Fitting a nanobody to a strand edge and a charged helical surface

An exposed beta strand offers backbone hydrogen bonds to any chain that can lie alongside it, but those bonds must compete with water. On this YCII-related domain-containing protein from Heterotrichida, such a strand sits beside helices rich in lysine and arginine. A binder has to align with the backbone, cover the nonpolar surface and accommodate the charges all at once.

Target sequence: MLQSSLQRFKHYLLTYKYVADMAAKRGPHREAHIAYAKAFEPKGLLLGGALQDPIDSGILLFDSDEATVKEYARNDPYTKNGLVTDFTVREIMLAFGTIKPK

Starting nanobody: QVQLVESGGGLVQPGGSLRLSCAASGSVDFGLVMGWYRQAPGKQRELVAHIYSDGTTKYADSVKGRFTISRDNAKNTVYLQMNSLKPEDTAVYYCNEEYMVKVGPPGYTMRYSSSWGQGTQVTVSS

Folding the sequences together gives this model.
Amino acid sequence: MLQSSLQRFKHYLLTYKYVADMAAKRGPHREAHIAYAKAFEPKGLLLGGALQDPIDSGILLFDSDEATVKEYARNDPYTKNGLVTDFTVREIMLAFGTIKPK
Amino acid sequence: QVQLVESGGGLVQPGGSLRLSCAASGSVDFGLVMGWYRQAPGKQRELVAHIYSDGTTKYADSVKGRFTISRDNAKNTVYLQMNSLKPEDTAVYYCNEEYMVKVGPPGYTMRYSSSWGQGTQVTVSS
């Protein structure tokens, strides 16, 4: 059976939980983290950011396979430098908003 | 969970050498850093050396040039080669690993954890 050319990747939500005092502790690693994130934009990273007040969580949305998201999380400078206490990858169904499935 | 077992401690004269080993066992999805800490009587535990998953090393100033940390990934073992030992190196040496473990659903969830060994005594005395 030929696969349809319309087959698409799923969408995944990557959630980070950060260490206490992340605003201060991320300083030495923030530039590397941002550069790393930008390298994944062509690989399906649609948006990413940190929850504020306090900075204790990160949220990243991917249009990719799950393996790409796991790779991202495992090799993120924030993870490798012990700033991430937990990360979770879950599939998300994008139902509405301005970020559309492709 | 990771279990760590240290070995190689003992009594040695000043200027002598020792090689500490730390064997890791148990389930870990990926390691972040392994290292050695030490605690002398009446003092707080202090970092001696780290080796990161990418092979990068970091040393306390008091041991630079005398101690070398290395890893054998096939054996899940970290070594601390200690040369030119001084009486001030006398302490209990502890192995530590920081790592991420899969903690199950929901989804793919990983949690930071760390494990410590029970320690091995190093005594530098004439």

Numbering runs sequentially along each chain, not by an antibody scheme. Every structure and binding effect here is computed by a predictive model, not measured.

At the start, the nanobody's CDR3 residues Tyr108, Met110 and Tyr112 pair backbones with the target's Val89, Phe87 and Thr85. Phe30 in CDR1 rests against the target's Arg74, Thr79 and Phe87. All mutations are in the nanobody, and each variant is compared with the parent sequence, the best design so far.

With p.Thr109Tyr in CDR3, predicted affinity falls sharply. Thr109 hydrogen-bonds to the target's Thr88, while the variant has no reliable pose. The long phenol side chain may fit poorly on the paired strands.

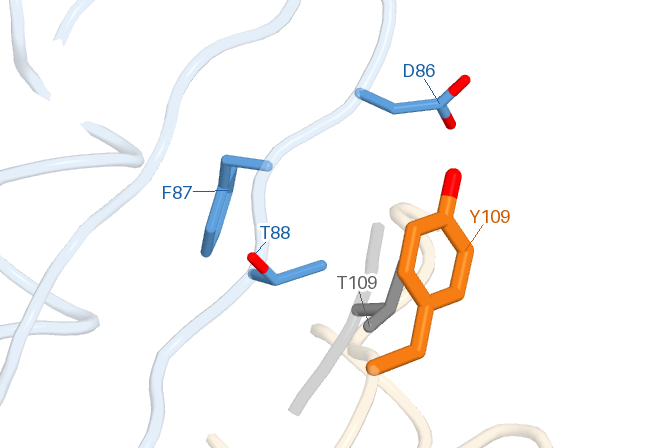
p.Thr109Tyr beside target Asp86, Phe87 and Thr88, with the old side chain gray, the new one orange and target residues blue. Here and below, any dashes link polar atoms that lie close in one sampled model; the text follows the consensus of the predictions, so the two can differ.

The CDR1 mutation p.Asp29Ile scores far below the parent sequence. Asp29 only grazes the target's Arg74, yet the variant cannot be placed with confidence. Losing a negative charge near that arginine could matter.

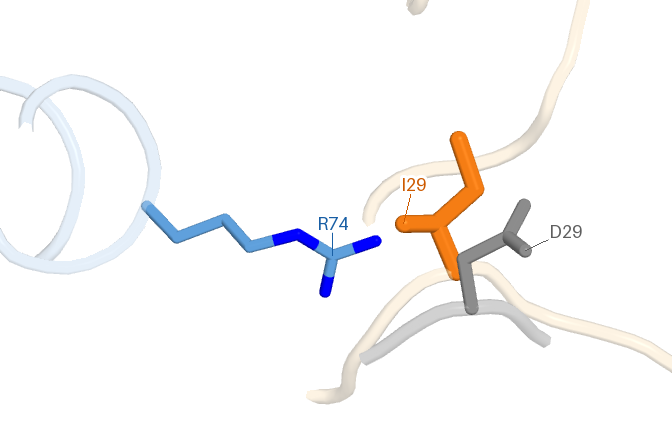
p.Asp29Ile overlaid on the parent pose, near target Arg74.

In CDR3, p.Arg111Tyr is predicted to be strongly deleterious. Arg111 forms a salt bridge with the target's Asp86, which neutral tyrosine cannot replace, and no dependable pose emerges.

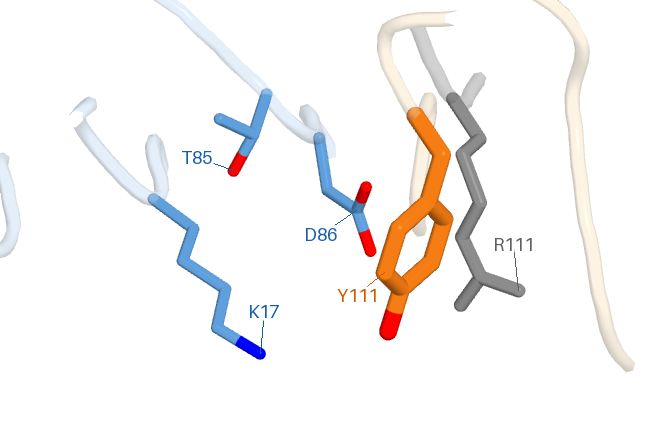
p.Arg111Tyr overlaid on the parent pose, with target Lys17, Thr85 and Asp86.

For p.Tyr108His, also in CDR3, predicted affinity drops steeply. Tyr108 lies against the target's Lys70, Phe87 and Val89 and hydrogen-bonds to Arg74. The smaller histidine probably cannot span that surface, and the pose becomes uncertain.

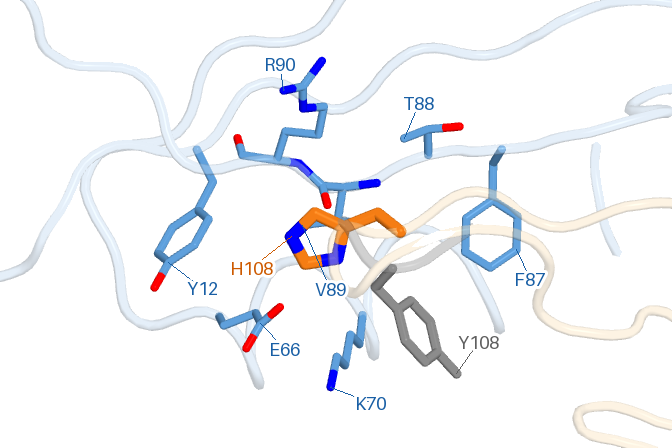
p.Tyr108His overlaid on the parent pose, with target residues including Lys70, Phe87 and Val89.

The variant p.Leu32Phe in CDR1 scores well below its parent. Leu32 just brushes the target's Thr79 and Lys80. With no trustworthy pose for the variant, crowding by the rigid ring is only a guess.

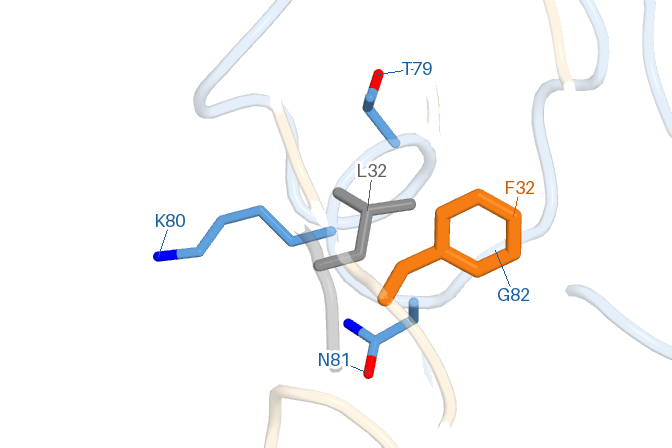
p.Leu32Phe near target Thr79, Lys80, Asn81 and Gly82.

The CDR3 pair p.Pro106Val + p.Thr109His is predicted to be beneficial. Valine keeps proline's contact with the target's Arg90. His109 trades threonine's hydrogen bond to Thr88 for one to Asp86 and packs against both target residues. A compact polar ring may suit this spot better than tyrosine, though neither mutation is tested alone. This becomes the parent sequence.

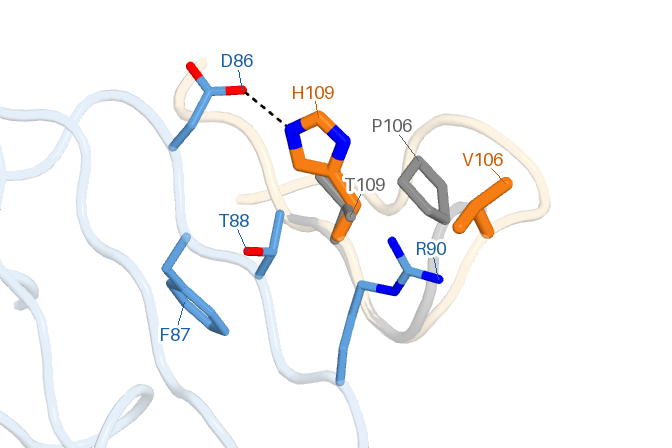
p.Pro106Val + p.Thr109His with target Asp86, Phe87, Thr88 and Arg90.

Predicted affinity falls with p.Asp54Ser in CDR2. Asp54 lightly touches the target's Lys80, whereas serine makes no lasting contact. The carboxylate probably supplies useful attraction to the lysine.

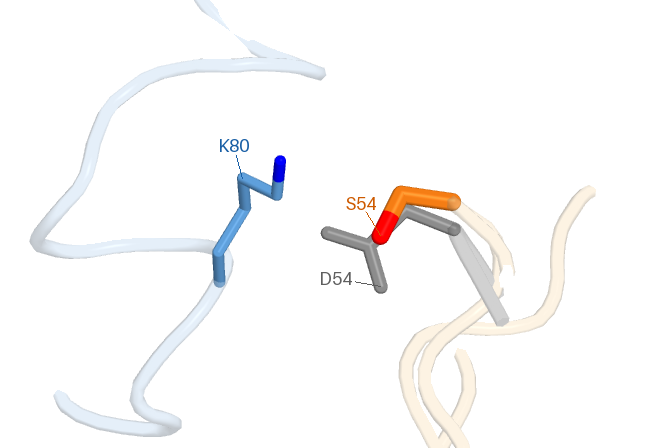
p.Asp54Ser near target Lys80.

The mutation p.Leu32Ile is predicted to be neutral. Leucine's faint contact with the target's Thr79 gives way to isoleucine packing against Lys80. An aliphatic side chain of the same size seems tolerated, but the parent sequence stays unchanged.

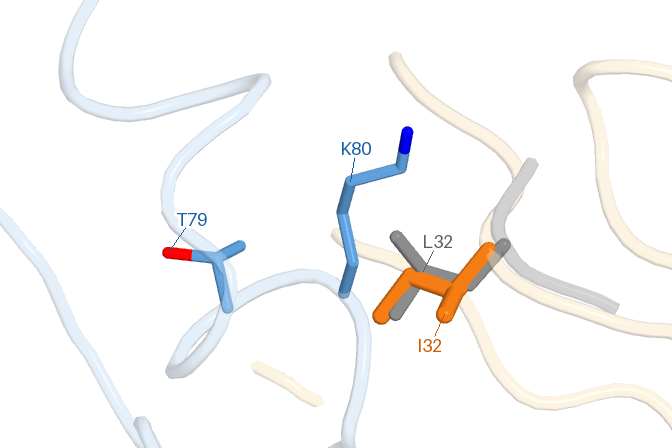
p.Leu32Ile beside target Thr79 and Lys80.

With p.Val33Gly in CDR1, predicted affinity rises. Neither residue holds a contact with the target, but the nanobody's Asp54 now packs against target Lys80. The effect is presumably indirect, perhaps letting the loops settle differently. Gly33 joins the parent sequence.

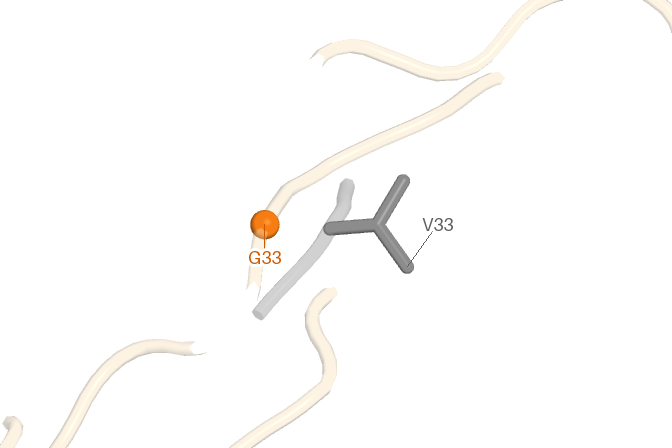
p.Val33Gly, with no target residue close enough to draw.

The combination p.Tyr108His + p.Arg111Asn scores far below the parent. It replaces both the tyrosine lying on the target's Lys70, Phe87 and Val89 and the arginine bridging to Asp86, and leaves no reliable pose. His108 was already damaging alone, so this says little about asparagine.

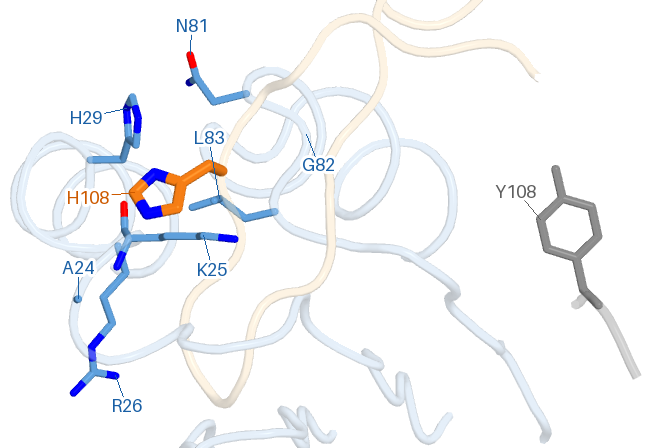
p.Tyr108His from this variant overlaid on the parent pose, with target residues including Lys25, Arg26 and Asn81.

Predicted affinity falls heavily for p.Phe30Trp + p.Val106Asp. In the parent, Phe30 sits against the target's Arg74 and Phe87, and Val106 skims Arg90. The variant's placement is uncertain. Tryptophan may be too large, or aspartate may disturb CDR3, but the two cannot be separated.

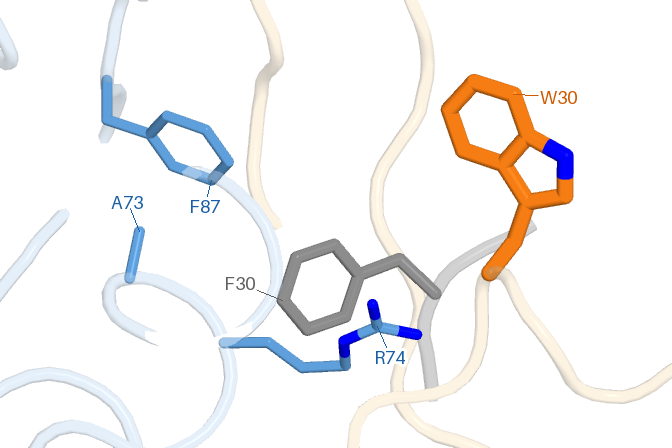
p.Phe30Trp from this variant, with target Ala73, Arg74 and Phe87.

The pair p.Leu32Ile + p.Met100Phe scores above the parent. Ile32 firms up the contact with the target's Thr79. In CDR3, Met100 touched target Asp86 and Phe87, while Phe100 packs against Thr79 and Phe87, plausibly filling the space between helix and strand. Isoleucine's earlier neutrality points toward phenylalanine as the cause, although that test preceded Gly33. Both mutations enter the parent sequence.

The surrounding contacts rearrange too. The nanobody's Phe30 gains target Lys70, Asp54 shifts its packing from Lys80 to Asn75, and Thr56 hydrogen-bonds to Lys80. Tyr108 leaves target Lys70 and Phe87 and now hydrogen-bonds to Asp86. The strand pairing has slipped by one residue, with Gly107, His109 and Arg111 opposite the target's Val89, Phe87 and Thr85.

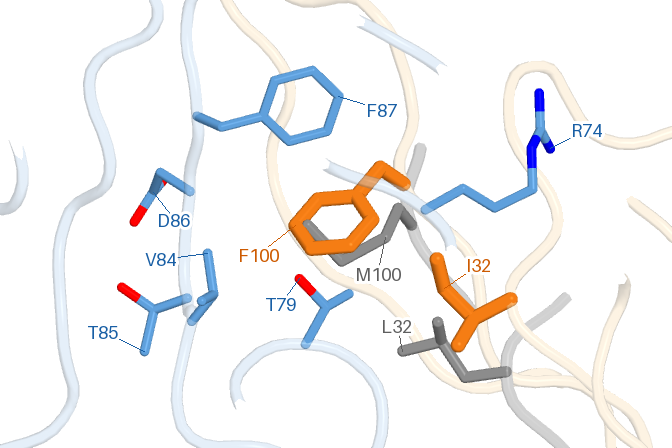
p.Leu32Ile + p.Met100Phe with target residues including Thr79, Asp86 and Phe87.

The mutation p.Phe100His is predicted to be highly deleterious. Phenylalanine's packing on the target's Thr79 and Phe87 gives way to an unreliable pose. Histidine is probably too polar for this spot.

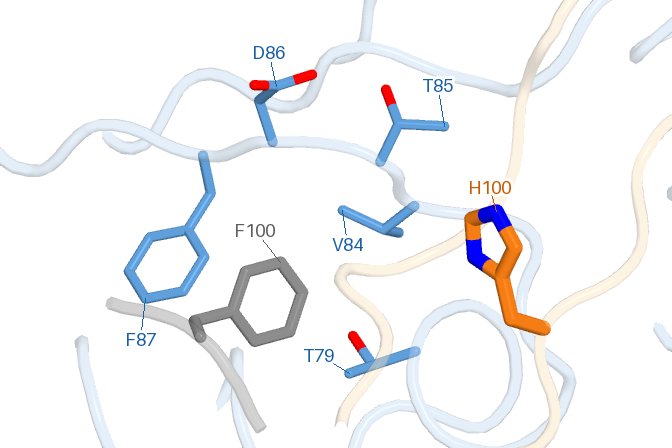
p.Phe100His overlaid on the parent pose, with target residues including Thr79 and Phe87.

With p.Phe100Val, predicted affinity also drops sharply, and the pose is again uncertain. Valine is nonpolar but short, so reaching the target's Phe87 seems to require length, which methionine and phenylalanine both have.

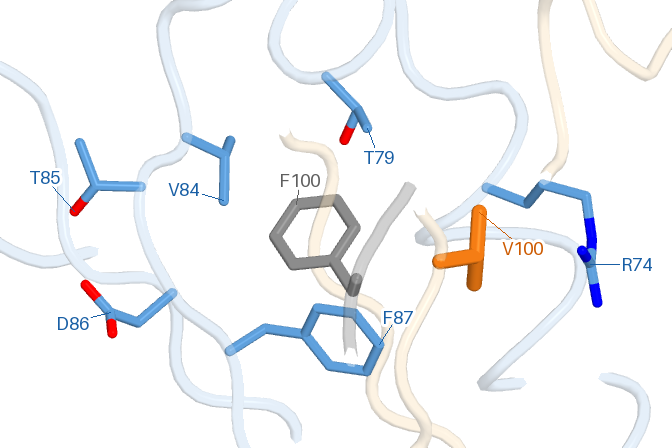
p.Phe100Val overlaid on the parent pose, with target residues including Arg74, Thr79 and Phe87.

In CDR3, p.Gly107Phe scores far below the parent. Gly107 pairs its backbone with the target's Val89, and the variant finds no convincing pose. A side chain here may obstruct that close approach or restrict the loop's shape.

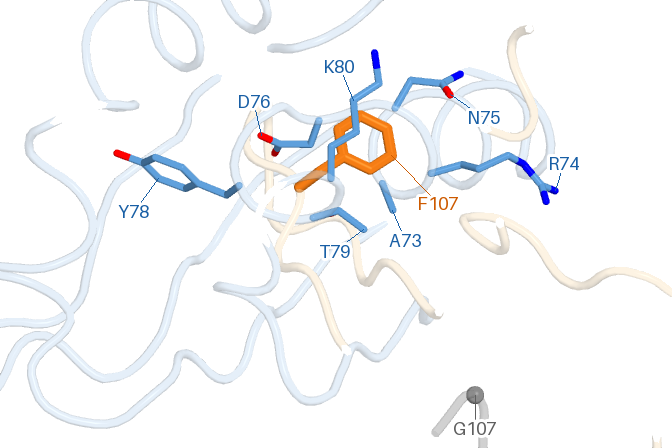
p.Gly107Phe overlaid on the parent pose, with target residues including Arg74, Tyr78 and Thr79.

For p.Gly31Asp + p.Ser53Asn, in CDR1 and CDR2, predicted affinity falls a long way. Position 31 keeps its backbone hydrogen bond to the target's Arg74, and Asn53 packs on that arginine, which serine only grazed along with Asn75. However, the nanobody's Gly107 loses its pairing with target Val89, and Tyr108 moves from Asp86 to Lys70. The local gain apparently costs CDR3 its alignment, and either mutation could be responsible.

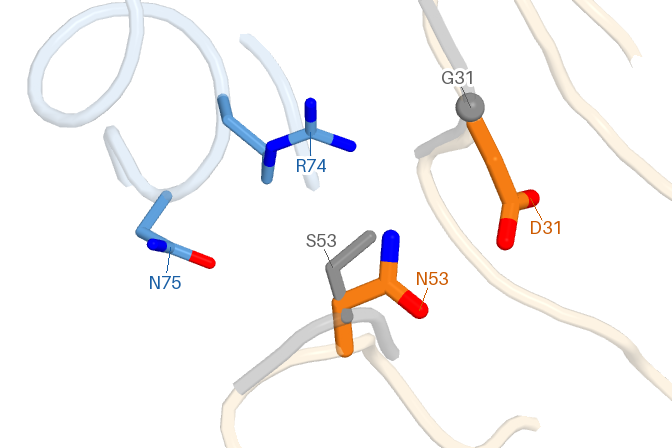
p.Gly31Asp + p.Ser53Asn beside target Arg74 and Asn75.

The variant p.Gly107Arg is predicted to be deleterious. Arg107 and Val106 pack against the target's Thr88, but the backbone bonds from position 107 to Val89 and from His109 to Phe87 disappear. Tyr108 again swaps target Asp86 for Lys70. The added packing seems not to repay the lost pairing.

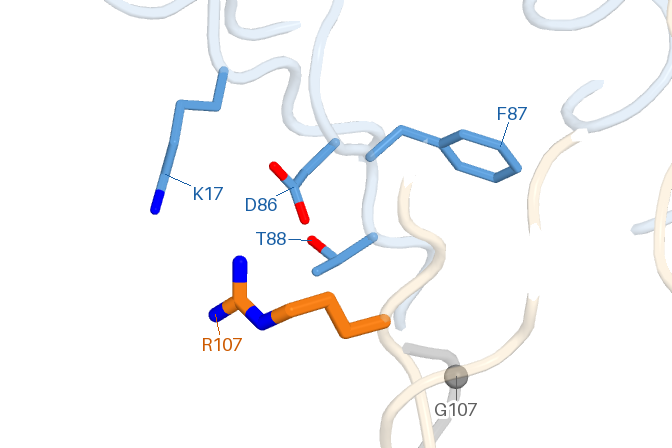
p.Gly107Arg with the parent overlaid on the variant's pose, near target Lys17, Asp86, Phe87 and Thr88.

Made in the current parent, p.Tyr108His lowers predicted affinity drastically. Tyr108 now packs on and hydrogen-bonds to the target's Asp86, and histidine yields no dependable pose. Tyrosine's reach and hydroxyl appear useful in both arrangements.

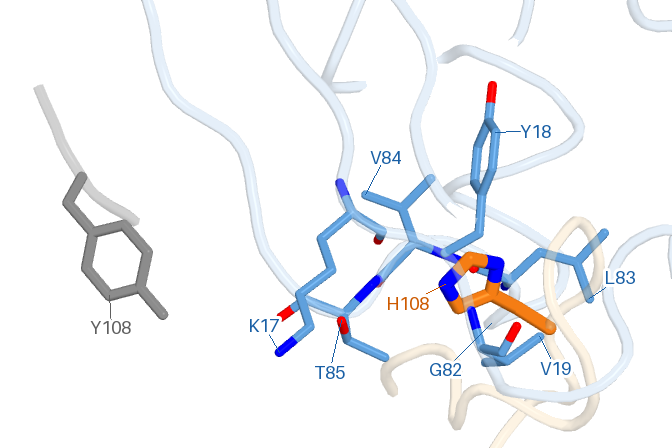
p.Tyr108His overlaid on the parent pose, with target residues including Lys17, Val84 and Thr85.

The pair p.Gly107Leu + p.Arg111Ser scores far below the parent. Besides replacing the glycine opposite the target's Val89, it removes an arginine that lies on Thr85 and hydrogen-bonds to the backbone of Thr79 and Val84. The pose is uncertain, and either change could explain the loss.

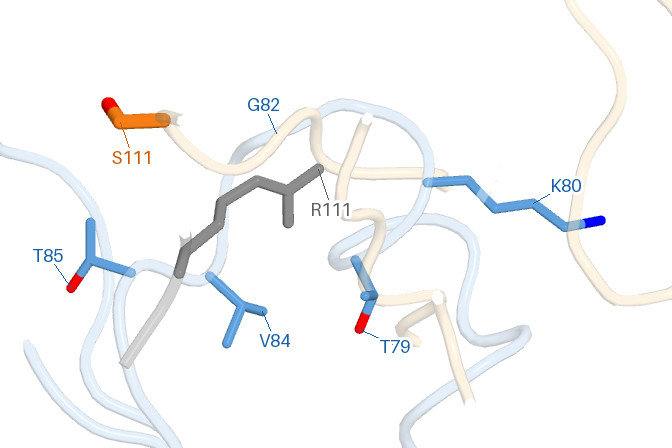
p.Arg111Ser from this variant overlaid on the parent pose, with target residues including Thr79, Val84 and Thr85.

The best design overall carries p.Leu32Ile + p.Val33Gly + p.Met100Phe + p.Pro106Val + p.Thr109His. It scores far above the starting nanobody, with a moderately confident predicted interface.

Final nanobody: QVQLVESGGGLVQPGGSLRLSCAASGSVDFGIGMGWYRQAPGKQRELVAHIYSDGTTKYADSVKGRFTISRDNAKNTVYLQMNSLKPEDTAVYYCNEEYFVKVGPVGYHMRYSSSWGQGTQVTVSS

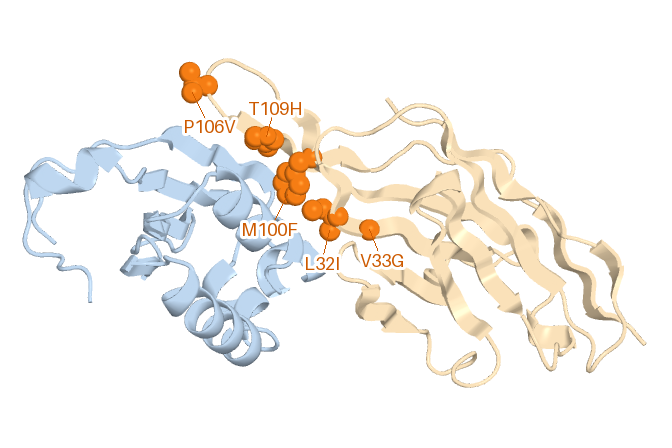
The final complex, with the target pale blue, the nanobody pale orange and side chains that differ from the start as orange spheres.

The predictions favor a CDR3 that pairs with the target's Thr85, Phe87 and Val89. That means glycine at nanobody position 107, tyrosine at 108 to reach target Asp86, and arginine at 111 to bond with the target backbone. His109 and Val106 are supported as a pair. Around target Phe87 and Thr79, the model prefers sizeable nonpolar groups, with phenylalanine at nanobody positions 30 and 100 and an aliphatic residue at 32, next to glycine at 33. Acidic residues at 29 and 54 appear to suit the target's basic helices, and Asp54 forms a salt bridge with Lys80 in the final model.

The predictions argue against phenylalanine at 32, tyrosine at 109, histidine at 108, short or polar residues at 100, bulky side chains at 107, and any new contact that comes at the expense of the strand pairing.